The target was UlaG from Methanococcus maripaludis, an L-ascorbate metabolism protein of the beta-lactamase superfamily. Its site spanned helices and loops, with hydrophobic side chains lying among charged ones.

Target sequence: MKIQLVRHATILLTIEDKIILVDPMLSPKGEMSPVLGVKNQNNNPLSELPFEINLDKIDAVLLTHTHRDHFDDFAVKLLPKNTLIICQPEDLNKLTDLGFKNVNPVQNRGKFLGFEFIKTPAKHGTGEIGEKMAPVSGFVIMPSCKKSIYISGDTIWFEELKNVLNEHKPDISVVFSGAAKFSEGDPITMTKEDIYKFCSFLNDGNVIFTHMDSWNHCNLSRNELKEFLEENNLSNRVYVPDNGEIIIL

Starting nanobody (VHH): EVQLVESGGGVVQPGRSLRLSCAASGFLLGLEVMHWVRQAPGKGLEWIGNILLLGNLDYNPSLKSLVTISRDDSTNTLYLQMNSLRAEDTAIYYCARSKSGGTTDPEYFDYWGKGTLVTVSS

Predicted starting complex, target first:
């Protein structure tokens, strides 16, 4: 299984001979205005795409949700309209209204490309901010004879996530981090503390952390996370990839 | 105190364009899910579209080609640009706030402006 970080939460998965593009944010650097009221006021995304993705070769797109840092106007313009899109049920109407013709919501589980896709709960922050950021989802992808992979979506550590990990015991987890935050409220994606809890609870398999250094509201950098993981003896099964980096597991 | 004040309404000729404003106070628009809704005489509420915290825009499919929503966070103001206005676009136009990113049903919006009347007169 090949996992390539493109940028932020945009990932290329190669499973057998199938290529899945997760959460495509395809805008050039600086194309989108910053989240206001936070310290960094540079335009988003904060970095260029590391390479040009051949969108005609993508077997499916997996969308955890449709916020601009996970699905932007460039993705809408550039993706072929017949692309197989796997998404949460709440995104169906938006995607079909945008002209996509092969939109496949997953209520609980579905089968695509010969793989099982299982929708998992995600909590995109606490309190009122969390309610305003909903709905968001994670996914478990289960090939019939291969390692399972969990894509967290935009979530904090919360009680129901324990149930996801106990039920599925994923061999590989891609966890969206960055400790993203608005000017008010608590973080809306995993913090260092959440990551410690995640790795302590799921103490087997490999974990890949993404969703960092690419949007201005993300307060946890890759370098800070690497330091934290080393200080806490968590670095031996954990990956914090750079943009364009390929991880083979 | 939360306030939403719409402005920019009035009488306009068919085929013309009009830009409505919604000035917000007591909260930051960039931290809320904001909507435009209209009510034609003798009709129910019709959802026009919304803007989410990260700036994502969603529109009523029947109105999508006629309207554009934008937000200026520096002035805390929401906008509705309407083009090629028709007599059936005569309505009171409201801005409103919701608690959730997933609802477009106006019955679940918690704060409303007083509205601004747009009359398209032929």
């Amino acid at each position: 299984m090949k996992i390539q970080l493109v940028r932020h939460a945009t990932i290329l998965l190669t499973i057998e001979d199938k290529i899945i593009l997760v959460d495509p944010m395809l805008s050039p650097k600086g194309e989108m205005s910053p989240v206001l009221g936070v310290k960094n006021q540079n335009n988003n995304p904060l970095s260029e795409l590391p390479f040009e993705i051949n969108l005609d070769k993508i077997d499916a797109v997996l969308l955890t949700h449709t916020h601009r840092d996970h699905f932007d106007d460039f993705a809408v313009k550039l993706l072929p309209k017949n692309t197989l899109i796997i998404c949460q049920p709440e995104d169906l109407n938006k995607l079909t209204d945008l002209g996509f013709k092969n939109v496949n919501p997953v209520q609980n589980r579905g089968k695509f490309l010969g793989f099982e896709f299982i929708k998992t709960p995600a909590k995109h922050g606490t309190g009122e901010i969390g309610e305003k950021m909903a709905p968001v989802s994670g996914f478990v992808i289960m090939p019939s004879c291969k390692k399972s992979i969990y894509i967290s979506g935009d979530t904090i550590w919360f009680e129901e996530l324990k149930n996801v990990l106990n039920e599925h015991k994923p061999d590989i987890s891609v966890v969206f981090s960055g400790a993203a935050k608005f000017s008010e409220g608590d973080p809306i994606t995993m913090t260092k503390e959440d990551i410690y809890k995640f790795c302590s609870f799921l103490n087997d398999g490999n974990v890949i952390f993404t969703h960092m250094d690419s949007w201005n509201h993300c307060n946890l950098s890759r370098n800070e996370l690497k330091e934290f993981l080393e200080e806490n003896n968590l670095s031996n099964r954990v990956y914090v990839p750079d943009n364009g980096e390929i991880i083979i597991l | 105190e939360v306030q939403l004040v719409e402005s920019g309404g009035g009488v306009v000729q068919p085929g013309r364009s009009l830009r409505l404003s919604c000035a917000a106070s007591g909260f930051l628009l960039g931290l809320e899910v904001m909507h435009w809704v209209r009510q034609a005489p003798g009709k129910g509420l019709e959802w026009i579209g919304n803007i989410l915290l990260l700036g994502n825009l969603d529109y009523n499919p029947s109105l999508k080609s006629l309207v554009t929503i934008s937000r200026d966070d520096s002035t805390n103001t929401l906008y509705l640009q309407m083009n090629s206005l028709r007599a059936e676009d005569t309505a009171i136009y409201y801005c409103a706030r919701s608690k959730s990113g997933g609802t477009t049903d106006p019955e679940y919006f918690d704060y409303w402006g007083k509205g601004t009347l747009v009359t398209v007169s032929s």

Residues are numbered sequentially along each chain, not by an antibody scheme. All structures and effects on binding were computed, not measured.

At the start, the binder's CDR1 met target K132, F182 and E184. CDR2 lay against target K132, M133, F182 and the T66–R68 loop and reached K94, while the framework touched target L36 and D97. Each step made an edit to the parent sequence, meaning the best design up to that point, and only improvements were carried forward.

The first step was L31G in CDR1, which on this prediction would make binding much weaker. The leucine had rested against target F182 and E184, with its backbone hydrogen-bonded to K132. The glycine variant could not be placed reliably, which suggests that the side chain helped anchor the loop.

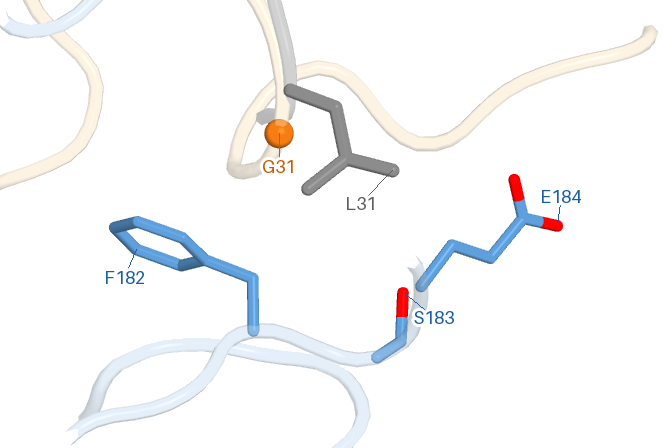
L31G beside target F182, S183 and E184, with the old side chain in gray, the new one in orange and target residues in blue. In every panel, a dashed line is a polar contact in that particular model; the text counts only contacts that most of the models share.

The affinity of the G101D variant was estimated to be far below that of the parent sequence. This CDR3 glycine had grazed target E131, K132 and A134, and with aspartate no dependable complex emerged. Repulsion from E131 or lost backbone freedom may have contributed.

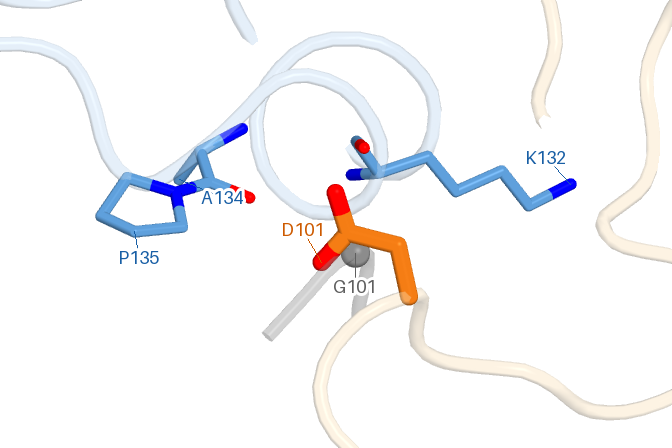
G101D with target K132, A134 and P135.

Next came G102V in CDR3, giving a binder predicted to be about as tight as the parent sequence. Light contact with target A134 and P135 became firmer packing against P135. That brought no evident benefit, so glycine stayed.

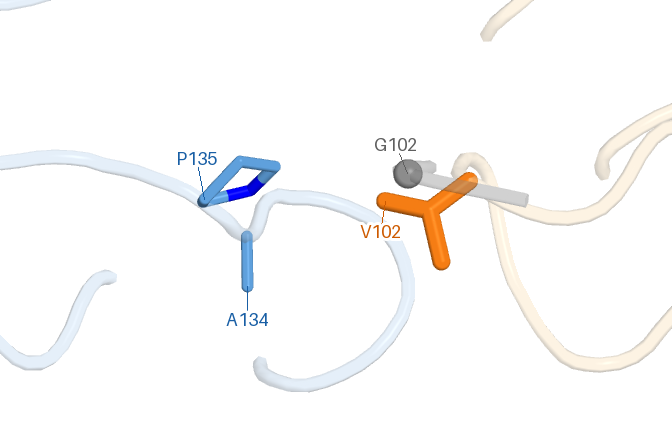
G102V with target A134 and P135.

G101L was evaluated for its effect on binding, and the computed call was strongly unfavorable. Where glycine had skimmed target E131, K132 and A134, leucine left the binder without a trustworthy placement. Since leucine is neutral, charge alone could not account for this position's sensitivity.

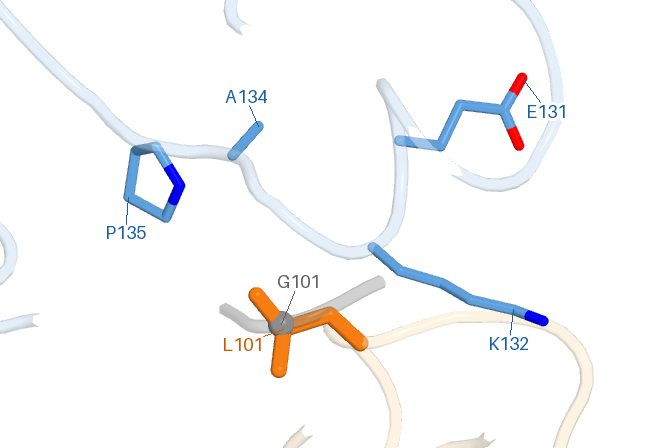
G101L with target E131, K132, A134 and P135.

With L53V introduced into CDR2, binding was expected to weaken greatly. Leucine had nestled against target K132, M133 and F182, whereas the variant's binding mode was uncertain. Valine is also hydrophobic, but it is shorter and branches nearer the backbone, so it probably could not fill the same space.

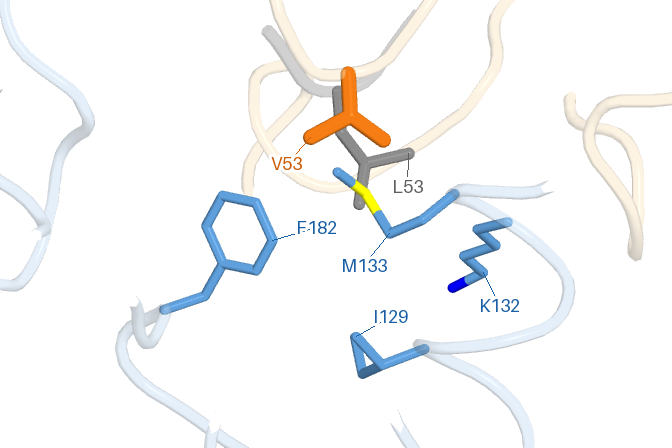
L53V with target I129, K132, M133 and F182.

As predicted here, S100F in CDR3 would make little difference to binding. Serine had brushed target E131 and K132, while phenylalanine brushed only E131, and binder V33 lost its packing against target K132. The ring apparently found no surface to settle on, and the edit was not kept.

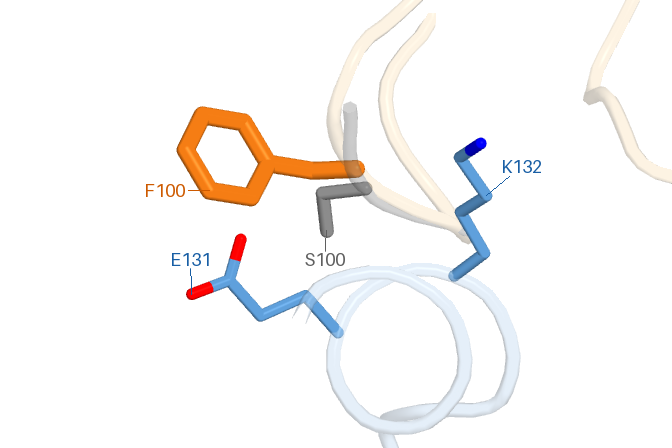
S100F with target E131 and K132.

The G101S variant's estimated affinity was close to that of the parent sequence. In place of glycine's faint contacts, serine hydrogen-bonded to the backbone of target K132 and A134. Those bonds may only have repaid the cost of displacing water or restricting the loop, and glycine was retained.

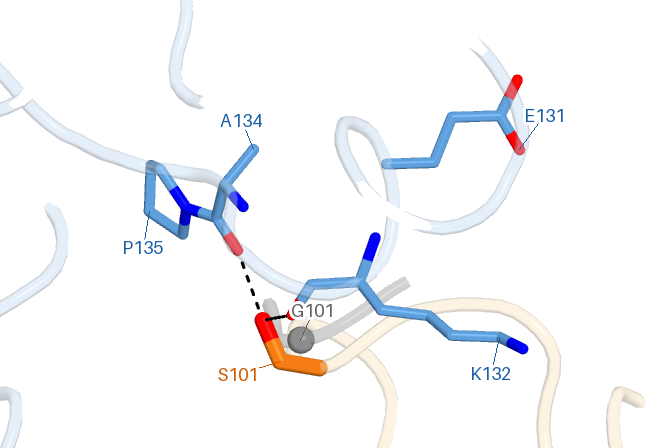
G101S with target E131, K132, A134 and P135.

S100K followed, and the resulting binder was modelled as tighter than the parent sequence. Serine's light contact with target E131 and K132 narrowed to E131 alone, so the contacts do not explain the gain. Attraction between lysine and the acidic E131 is plausible, although no salt bridge appeared. S100K was carried forward.

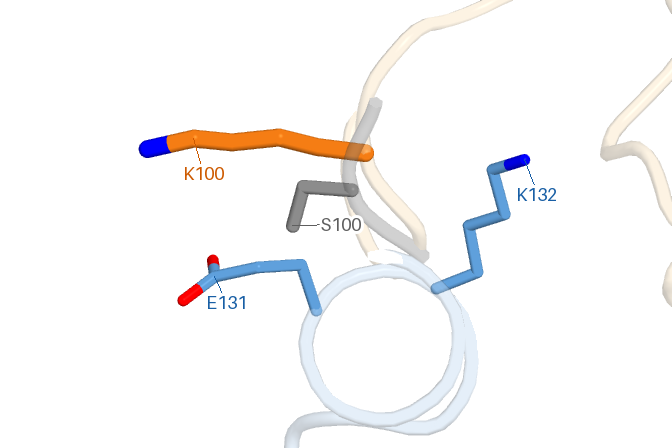
S100K with target E131 and K132.

For G101Y, the predicted effect on binding was unfavorable. Tyrosine pressed against target K132, A134 and P135, a stretch that glycine had hardly reached, but the extra contact perhaps came at the cost of the loop's preferred shape.

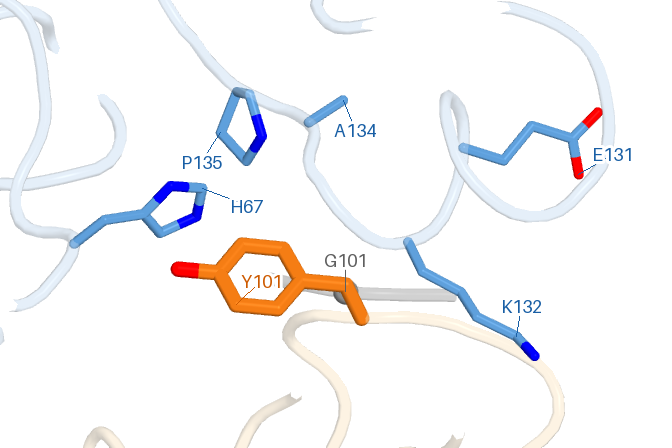
G101Y with target H67, E131, K132, A134 and P135.

Introducing L53Y was predicted to weaken binding sharply. Leucine's fit against target K132, M133 and F182 gave way to a complex that could not be modelled with confidence. Taken with valine, the bulkier tyrosine suggested that this spot selects for shape as well as hydrophobicity.

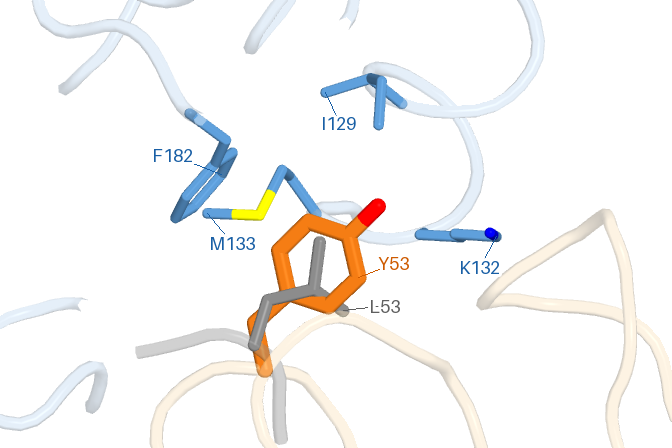
L53Y with target I129, K132, M133 and F182.

By the computation, K99G in CDR3 would make binding weaker. Lysine had lightly touched target E131 and K132. Glycine held no consistent contact, and binder V33 no longer rested on target K132. Losing a positive charge near E131, or loosening the loop, could account for this.

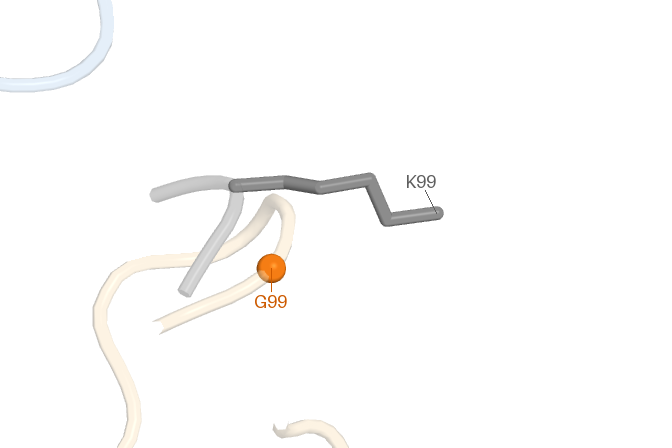
K99G, with no target residue near enough to be drawn.

The G101P variant's affinity was estimated to be lower than that of the parent sequence. Proline leaned on target K132, which glycine had only grazed, but packing was lost between binder V33 and target K132 and between binder P61 and target D97. Its rigid backbone may have shifted how the whole binder sat.

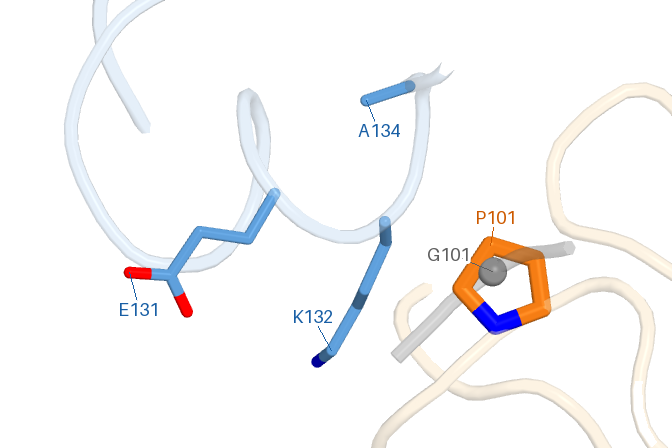
G101P with target E131, K132 and A134.

The next edit, L54D in CDR2, gave a binder predicted to be tighter than the parent sequence. Aspartate kept leucine's backbone hydrogen bond to target R68 and its packing against M133 and F182. However, it lost contact with target H67 and H217 and sat near the like-charged D69, while binder N56 lost its hydrogen bond to the backbone of target T66. These changes do not explain the gain, though the positive charge of target R68 may have helped. L54D joined S100K in the parent sequence.

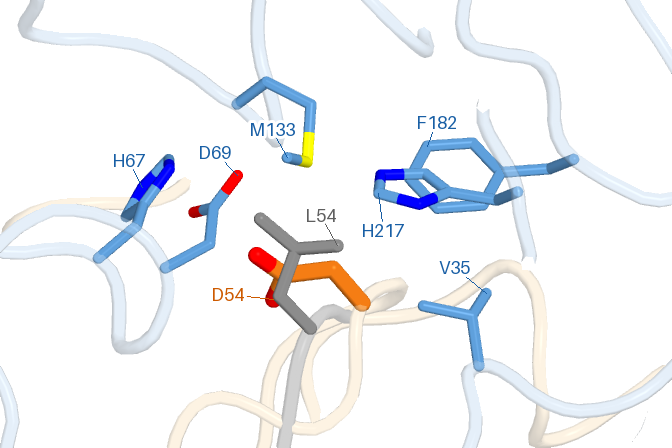
L54D with target V35, H67, D69, M133, F182 and H217.

K100G was evaluated, and the computed verdict on binding was unfavorable. Both residues made only glancing contact with target E131 and K132. The result fitted the idea that lysine helps through longer-range attraction, although glycine's flexibility could also have mattered.

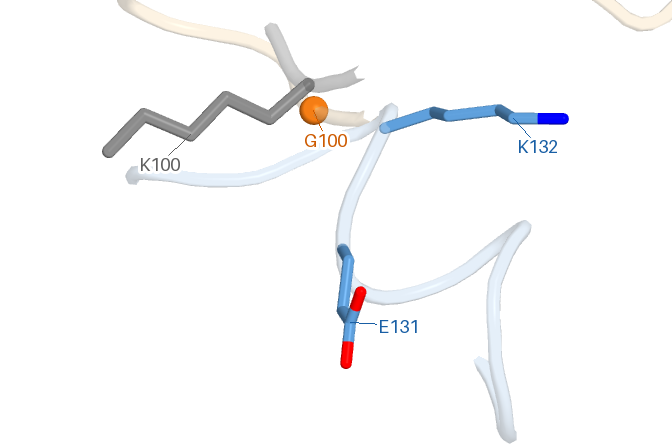
K100G with target E131 and K132.

With N56T in CDR2, binding was expected to improve. Like asparagine, threonine lay against target H67 and hydrogen-bonded to the backbone of R68. Elsewhere, binder D54 gained packing against target H67, and binder D58 lost packing against target K94. The branched threonine may have steadied the loop in a better position, and the edit was kept.

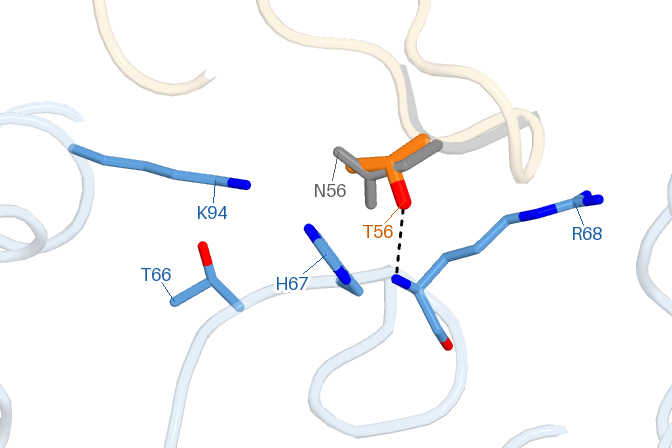
N56T with target T66, H67, R68 and K94.

On this prediction, L53D would make binding far weaker. In the parent sequence, leucine sat against target I129, K132, M133 and F182, and no convincing placement was found for the variant. Burying a short, charged side chain in this largely nonpolar patch would probably be costly.

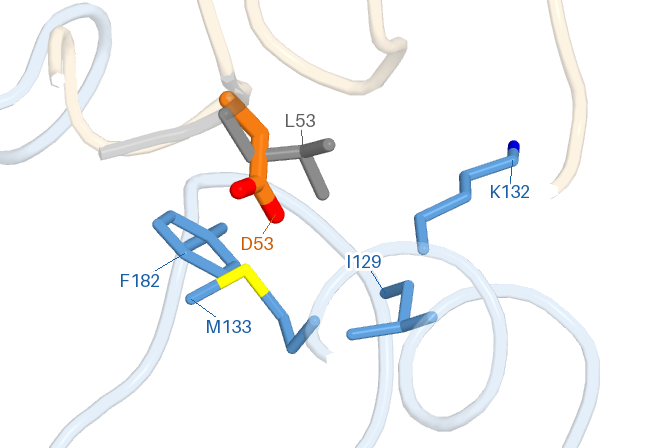
L53D laid onto the earlier design's pose, with target I129, K132, M133 and F182.

For G55H in CDR2, the estimated affinity was below that of the parent sequence. Glycine had just reached target R68, whereas histidine packed against it and hydrogen-bonded to target S33. Meanwhile, binder L53, D54 and R71 lost packing against target I129, M133 and L36, respectively. Making room for histidine seems to have displaced more useful contacts.

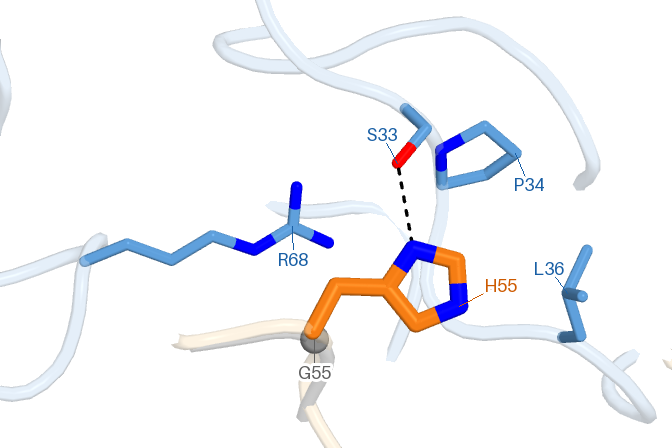
G55H with target S33, P34, L36 and R68.

The best design overall combined L54D, N56T and S100K. It was predicted to be far better than the start, and its interface was modelled with confidence.

Final sequence: EVQLVESGGGVVQPGRSLRLSCAASGFLLGLEVMHWVRQAPGKGLEWIGNILLDGTLDYNPSLKSLVTISRDDSTNTLYLQMNSLRAEDTAIYYCARSKKGGTTDPEYFDYWGKGTLVTVSS

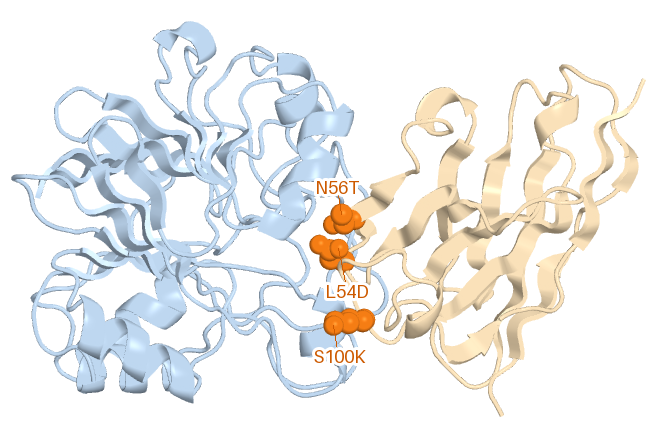
The whole final complex, with the target in pale blue, the binder in pale orange and the side chains that differ from the start as orange spheres.

For this target, the predictions favored leucine at binder position 31, against target F182 and E184, and at position 53, against target I129, K132, M133 and F182. Along the target's H67–R68 loop, they preferred the compact, polar D54 and T56 to the starting residues. In CDR3 they favored lysines at 99 and 100 near target E131, and glycine at 101, which in the final complex made a backbone hydrogen bond to that glutamate. Serine at 101 and valine at 102 were tolerated. The final interface also held salt bridges from binder E32 to target K132 and from binder D58 to target K94, though no edit tested them.

The predictions argued against removing the binder's L31 side chain, making position 53 shorter, aromatic or acidic, and trading K99 or K100 for glycine. They also disfavored histidine at 55 and bulky, acidic or rigid residues at 101, even where these added local contacts.